# Recognition of a DUF1064 domain-containing protein by a minibinder

## The target surface

The binder covers a surface of a DUF1064 domain-containing protein made largely of β-strands and loops. One part is a hydrophobic patch of leucine, methionine, proline and phenylalanine side chains. Beside it, backbone groups are open to hydrogen bonding along a stretch that also carries tryptophan, arginine and histidine.

Target sequence: MNATEAKFANYLRGLEITGEILWWRHEGIKLQLADNTTLNVDFNVMYADGLLVMIDVKGAKAIIEEDAKVKMKVAAEQFPFVFRYAFPRQKKDGGGWIIEEI

Starting binder, 80 residues: QRSKRELAALIASVLMRIVAAQGYRVTVDNEAAVSGSAPNLAPGRNFTVGANRVPTAADRRETERLERELAELRRELRRL

Structure prediction before any mutation:
């Protein structure tokens, strides 16, 4: 788990305390998209409304690679899970996390 | 009466059955490493759900049934 992911895990612990999520795992589910092509999303999160959300954590929005975006979009069309990106909000904009839908 | 955590476990189970019926494949890591708060999603350390195959008509009917069950579980969860 890298430093950005560790900070996100702490954020998830806070959401669990407030009841917004019911549980979370780090890299608990690997998806097979095709032969020799898999996707291991950073976090698997059960929200209080019953959505199982796969969240990929990035240090900034600008560094999301095109092939990573394609894998997430393909996964969102194939699997019955919800897929999102998370990245830090800059301190000048209030801090915290920006969560975006795929 | 089922708790929020029990309903969440049932929802995860139904989702995994939908994956299998659709002919998709996931690998679930239930290793004892402390990297989250999730219950075991499946028995054992690593568990493969589904087979890479074309779904049959029976699989499609099963998927539709499971999607209805999923919607009912989610409605029940919202009432808590």
């Amino acid at each position: 788990m890298n430093a950005t992911e560790a900070k996100f895990a702490n954020y998830l612990r806070g959401l669990e305390i407030t009841g917004e999520i019911l549980w979370w795992r780090h890299e608990g589910i690997k998806l097979q998209l095709a032969d020799n092509t898999t996707l291991n999303v950073d976090f698997n999160v059960m929200y209080a409304d019953g959505l199982l959300v796969m969240i990929d954590v990035k240090g900034a929005k600008a560094i999301i690679e095109e092939d990573a975006k394609v894998k997430m979009k393909v996964a969102a069309e194939q699997f019955p899970f919800v897929f999102r990106y998370a990245f830090p909000r800059q301190k000048k904009d209030g801090g915290g996390w920006i969560i975006e839908e795929i | 009466q089922r708790s929020k955590r029990e309903l969440a476990a049932l929802i995860a189970s139904v989702l995994m059955r939908i994956v299998a019926a659709q002919g998709y494949r996931v690998t679930v890591d239930n290793e004892a490493a402390v990297s989250g708060s999730a219950p075991n999603l499946a028995p054992g350390r690593n568990f493969t759900v589904g087979a890479n195959r074309v779904p049959t008509a029976a699989d499609r009917r099963e998927t539709e049934r499971l999607e209805r069950e999923l919607a009912e579980l989610r409605r029940e969860l919202r009432r808590l």

In the starting complex, the binder's first helix lies across target Met46, Leu52, Phe79, Pro80 and Phe81. Its first strand pairs with the backbone of target Lys30 and Gln32, and a long loop follows the target from Trp23 to Gly28. Its second helix reaches target Leu22, Asp49 and Gly50.

All complexes described here are computed models, and the binding outcomes are predicted from them rather than measured. Each mutant is made from the best design so far, called the template, and compared with it.

## L15E

Predicted affinity falls sharply with L15E. Binder Leu15, on the first helix, rests against target Leu52, Pro80 and Phe81, whereas glutamate only grazes target Met46, Gly50 and Leu52. Binder Ile18 and Val19 each lose a hydrophobic contact too, and gains elsewhere do not compensate. The likely cost is that of drawing a carboxylate out of water onto a nonpolar patch. Leucine stays.

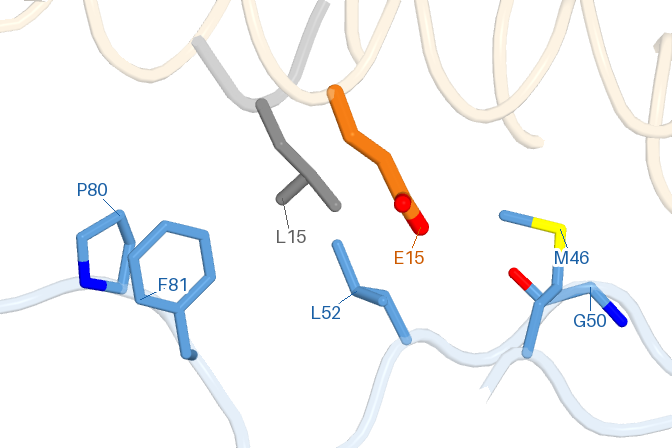
L15E, with the old side chain in gray, the new one in orange, and target Met46, Gly50, Leu52, Pro80 and Phe81 in blue. Here and below, any dashes link polar atoms that lie close in one sampled model; the discussion ignores those that don't recur across predictions.

## R25L/L77N

The R25L/L77N mutant ranks far lower than the template. On the binder's first strand, Leu25 keeps the backbone hydrogen bond and packing that arginine has with target Gln32. On the second helix, Asn77 trades leucine's packing against target Leu22 and Asp49 for hydrogen bonds to the backbone of target Ala48 and Asp49. Such bonds compete with water and may be poor substitutes for nonpolar contact, although the two changes cannot be judged separately. Neither is kept.

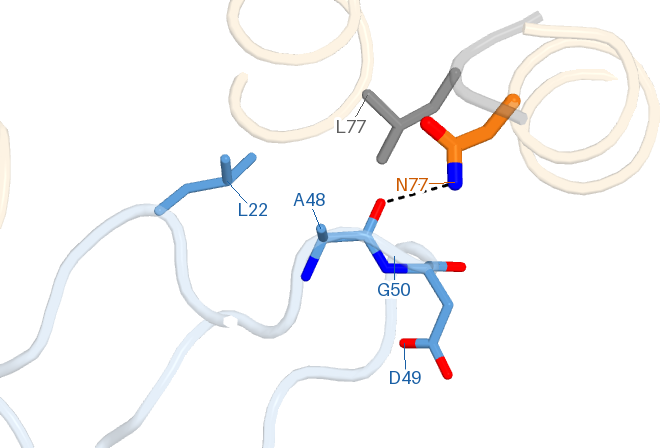
L77N beside target Leu22, Ala48, Asp49 and Gly50.

## S35E/L41I

With S35E/L41I, both in the binder's long loop, predicted affinity rises. Glu35 retains serine's backbone pairing with target His26, adds another hydrogen bond to that residue and reaches target Met1. Ile41 meets target Trp23 and Ile29 more loosely than leucine does. Glutamate's longer reach is a plausible source of the gain, but neither change is tested alone. Both enter the template.

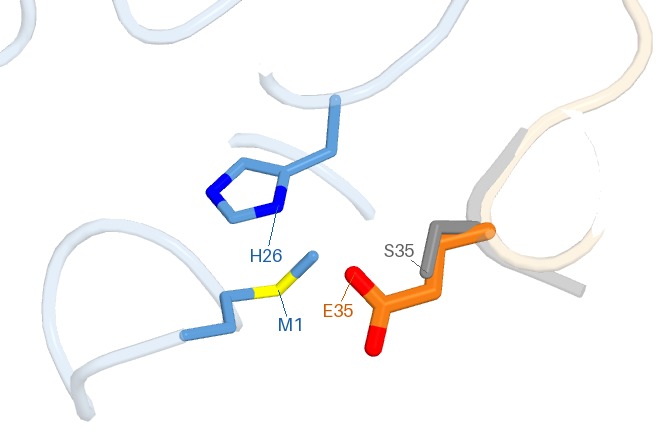
S35E with target Met1 and His26.

## V26A

V26A leaves predicted affinity essentially unchanged. Binder Val26, on the first strand, lies against target Leu31 and Phe79, while alanine merely brushes target Ile29, Lys30 and Leu31. The lost packing apparently contributes little, perhaps because this strand is held mainly through its backbone. The template keeps valine.

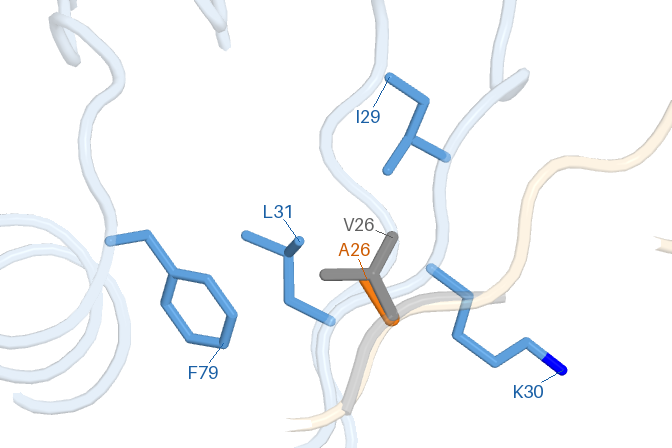
V26A near target Ile29, Lys30, Leu31 and Phe79.

## Y24A/A38F/R74E

A large fall in predicted affinity follows Y24A/A38F/R74E. Trimming binder Tyr24, on the first strand, preserves contact with target Phe79 but gives up target Gln78. In the binder loop, Phe38 adds target Ile29 to alanine's contacts but loses the backbone pairing with target Trp24. On the second helix, Glu74 lacks arginine's hydrogen bond to the backbone of target Gly50 and brings a like charge near target Asp49. Any of these could contribute, and all three are dropped.

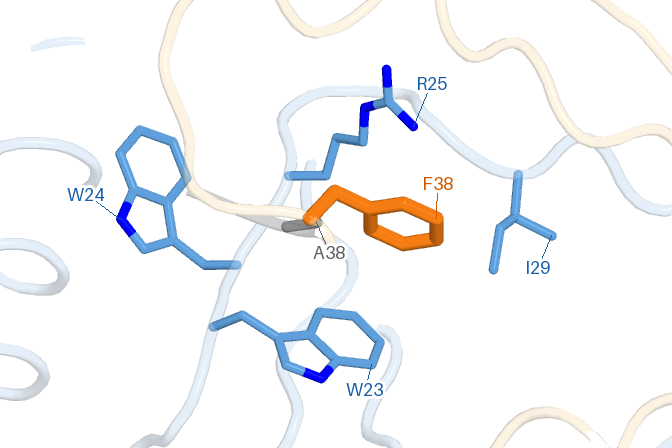
A38F with target Trp23, Trp24, Arg25 and Ile29.

## A8L/R78L

A8L/R78L ranks lower. On the binder's first helix, Leu8 extends alanine's contact with target Met46 to target Leu22 and Ala48. On the second, Leu78 forfeits arginine's hydrogen bond to the backbone of target Asp49. Binder Ile11, Leu15 and Arg74 also lose packing contacts, suggesting that the helices sit less well despite the added hydrophobic surface. The template is unchanged.

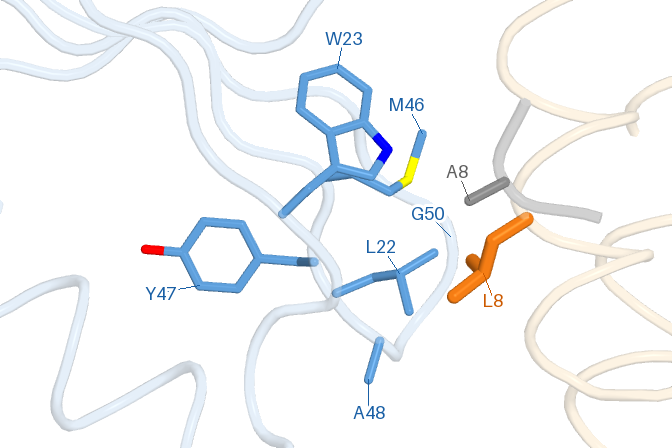
A8L among target residues including Leu22, Met46 and Ala48.

## K4R/V28F

Predicted affinity falls for K4R/V28F. Arg4, on the binder's first helix, leans on target Leu22 just as lysine does. On the first strand, Val28 only skims target Arg25 and Gly28, whereas phenylalanine makes firm contact with target Ile29. These contacts do not explain the decline, and neither change is retained.

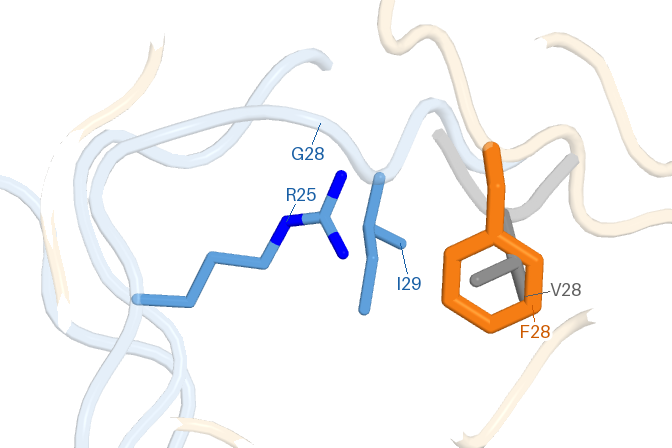
V28F near target Arg25, Gly28 and Ile29.

## A12M

The single change A12M ranks higher. Binder Ala12, on the first helix, scarcely reaches target Trp23 and Met46. Methionine settles against target Trp23 and Leu52, its flexible, nonpolar chain probably filling space that alanine leaves open.

The binder also shifts on the target. Its Tyr24 now hydrogen-bonds to target Gln78 instead of resting against it, and its Val34 and Ser37 gain contact with target Arg25 and Trp23, respectively. Binder Leu15 loses target Phe81, and binder Arg25 no longer pairs with target Gln32. The benefit may therefore reflect the new pose as well as local packing. Met12 joins the template.

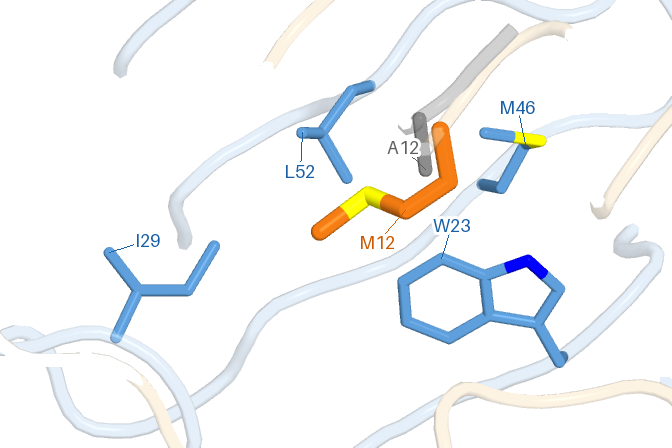
A12M with target Trp23, Ile29, Met46 and Leu52.

## S37V

With S37V, predicted affinity falls. Ser37, in the binder loop, hydrogen-bonds to target Glu16 and the backbone of target Trp24, and lies against target Trp23. Its own backbone bonds to target Trp24 and Arg25. Valine holds none of these contacts, and nearby binder Glu35 loses its backbone pairing with target His26. The small hydroxyl side chain seems to anchor the loop in a way that a branched hydrocarbon cannot. Serine stays.

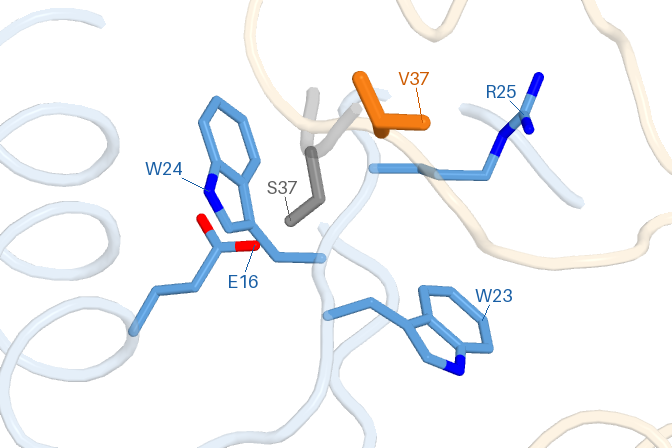
S37V beside target Glu16, Trp23, Trp24 and Arg25.

## Q22E/V28I

The Q22E/V28I mutant ranks lower. Binder Gln22, on the first helix, lightly touches target Gln78, Phe79 and Pro80, and glutamate retains only the first of these. On the first strand, Ile28 grazes target Gly28, where valine now has no lasting contact. The cost may be indirect, since hydrogen bonds disappear between binder Tyr24 and target Gln78 and between binder Ser37 and target Arg25. The pair is set aside.

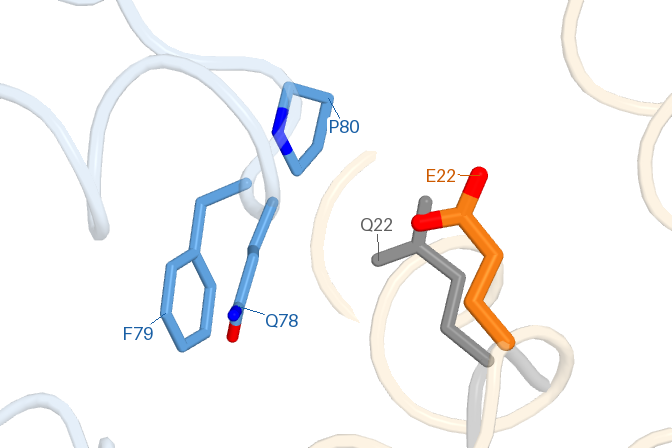
Q22E near target Gln78, Phe79 and Pro80.

## A42N/N46D

Predicted affinity falls when the binder loop carries A42N/N46D. Asp46 keeps asparagine's contact with target Gly28 and adds a salt bridge to target Arg25. Asn42, however, loses alanine's contact with target Trp23, and the backbones of binder Ser37 and Pro43 release target Arg25. The new ion pair apparently does not make up for a loosened loop, though the share of each change is unknown. Neither is carried forward.

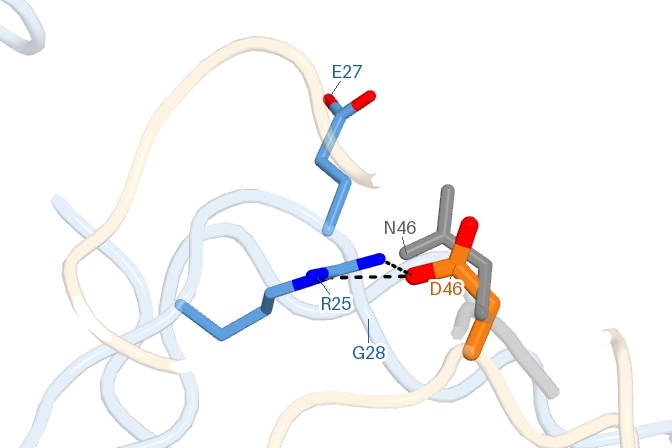
N46D with target Arg25, Glu27 and Gly28.

## Q22E/E31K/N52R

Q22E/E31K/N52R ranks about level with the template. Binder residue 22 remains peripheral, with glutamate just brushing target Pro80. Binder loop positions 31 and 52 have no persistent target contact before or after. The first helix loses some packing against target Pro80 and Phe81, perhaps offset by new contacts from binder Ala8 to target Leu22 and from binder Tyr24 to target Gln78. The template stands.

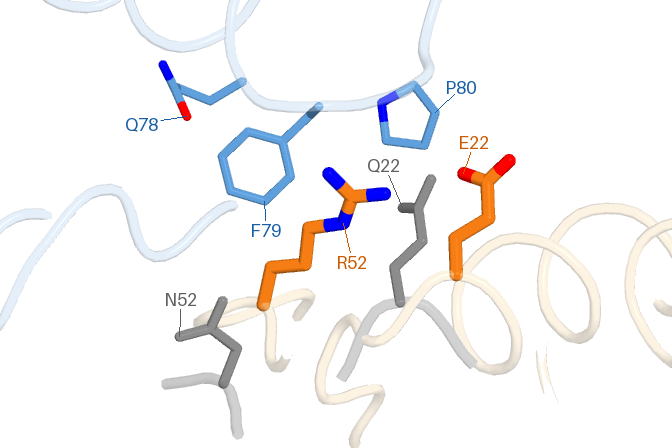
Q22E/N52R, with target Gln78, Phe79 and Pro80.

## I11A/L77M

I11A/L77M brings a fall in predicted affinity. Binder Ile11, on the first helix, covers target Met46, which alanine fails to reach. On the second helix, Met77 keeps leucine's contact with target Asp49 but exchanges target Leu22 for Gly50. Each change thus gives up a hydrophobic partner, which probably outweighs the new contacts made by binder Arg5 and Ala8. Both are discarded.

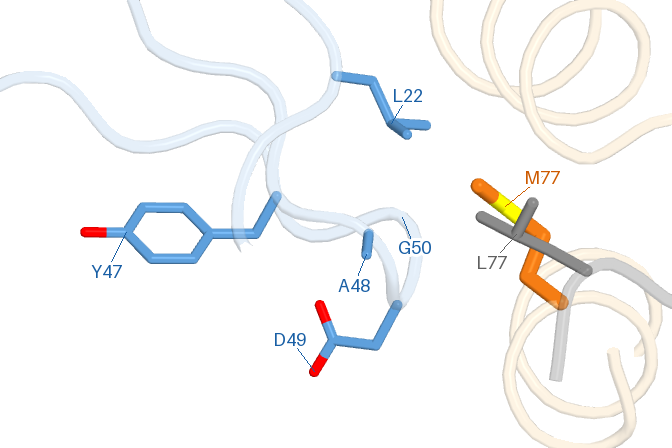
L77M among target residues including Leu22, Asp49 and Gly50.

## V28I/G44D/N52R

Predicted affinity rises with V28I/G44D/N52R. Binder strand position 28 and loop position 52 make no sustained target contact in either form. Asp44, in the long loop, only grazes target Arg25, as glycine does, and binder Met16 loses contact with target Phe81.

The contacts do not account for the gain. Aspartate might attract the arginine at a distance or restrain the loop. G44D is the only one of these changes absent from earlier mutants, but those had other changes too, so its effect is not isolated. All three enter the template.

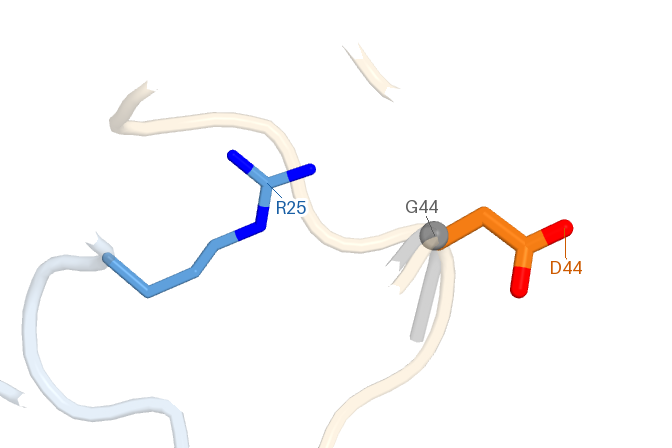
G44D beside target Arg25.

## A42L

The A42L mutant ranks lower. Ala42, in the binder loop, fits against target Trp23 and Arg25, whereas leucine finds no stable contact. Despite some gains elsewhere, binder Leu15 and Ile18 lose target Pro80, and binder Val19 loses target Phe79. The site seems to accommodate a methyl group, with greater bulk disturbing how the binder sits. Alanine stays.

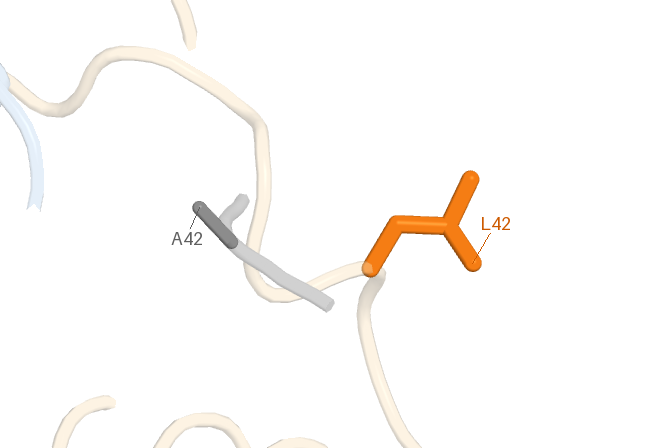
A42L, with the old binder laid onto the new pose and no target residue close enough to be drawn.

## A42I/P43K/V49I

For A42I/P43K/V49I, predicted affinity falls. In the binder loop, Ile42 still meets target Trp23 but replaces packing against target Arg25 with a backbone hydrogen bond. Lys43 loses proline's contact with target Trp23 and its backbone bond to target Arg25, and places a positive charge near that arginine. On the second strand, Ile49 keeps valine's pairing with target Lys30 and Gln32 and its contacts with target Leu31 and Phe79, while adding target Phe81. Binder Glu35 and Ser37 each lose a hydrogen bond, so a disturbed loop is a reasonable explanation, though no single change can be blamed. None is kept.

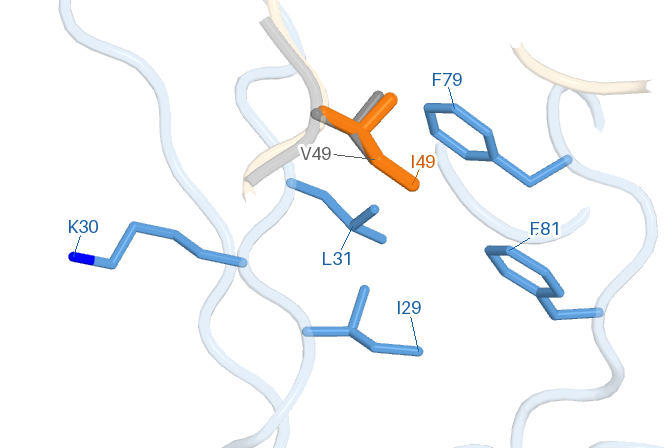
V49I with target Ile29, Lys30, Leu31, Phe79 and Phe81.

## The resulting design

The best design carries A12M/V28I/S35E/L41I/G44D/N52R. It ranks far higher than the starting binder, and its interface is predicted with confidence. The target backbone at Lys30 and Gln32, initially paired with the binder's first strand, is now paired with its second.

Final binder: QRSKRELAALIMSVLMRIVAAQGYRVTIDNEAAVEGSAPNIAPDRNFTVGARRVPTAADRRETERLERELAELRRELRRL

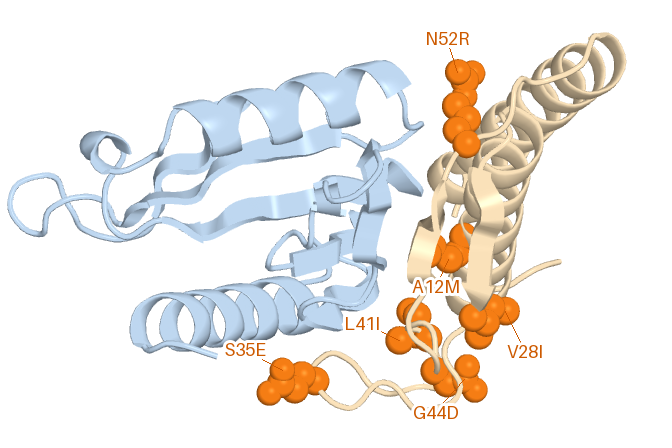
The final complex, with the target in pale blue, the binder in pale orange and side chains that differ from the start as orange spheres.

## What the target wants from a binder

The predictions favor a nonpolar helix face over the target's hydrophobic patch. Binder Ile11, Met12, Leu15, Ile18 and Val19 together cover target Trp23, Met46, Leu52 and Phe79 through Phe81. Single changes support a long, flexible hydrophobic side chain at binder position 12 and argue strongly against a carboxylate at 15.

They also favor a closely fitted loop along target Trp23 to His26, with a small hydrogen-bonding serine at binder position 37 and a compact alanine at 42. Binder Glu35, Ile41, Pro43 and Asp44 belong to the preferred loop, although their support comes from combined changes. The same caution applies to keeping binder Tyr24 beside target Gln78, binder Arg74 at target Gly50, and binder Leu77 against target Leu22. Binder Phe47 and Val49 complete the modelled interface with backbone pairing and nonpolar contact along target Gly28 to Gln32.

The predictions disfavor extra bulk at the loop's close contacts and the loss of hydrophobic partners on the helices. An added salt bridge or larger side chain tends to bring no net gain when the mutant also gives up backbone hydrogen bonds or established packing.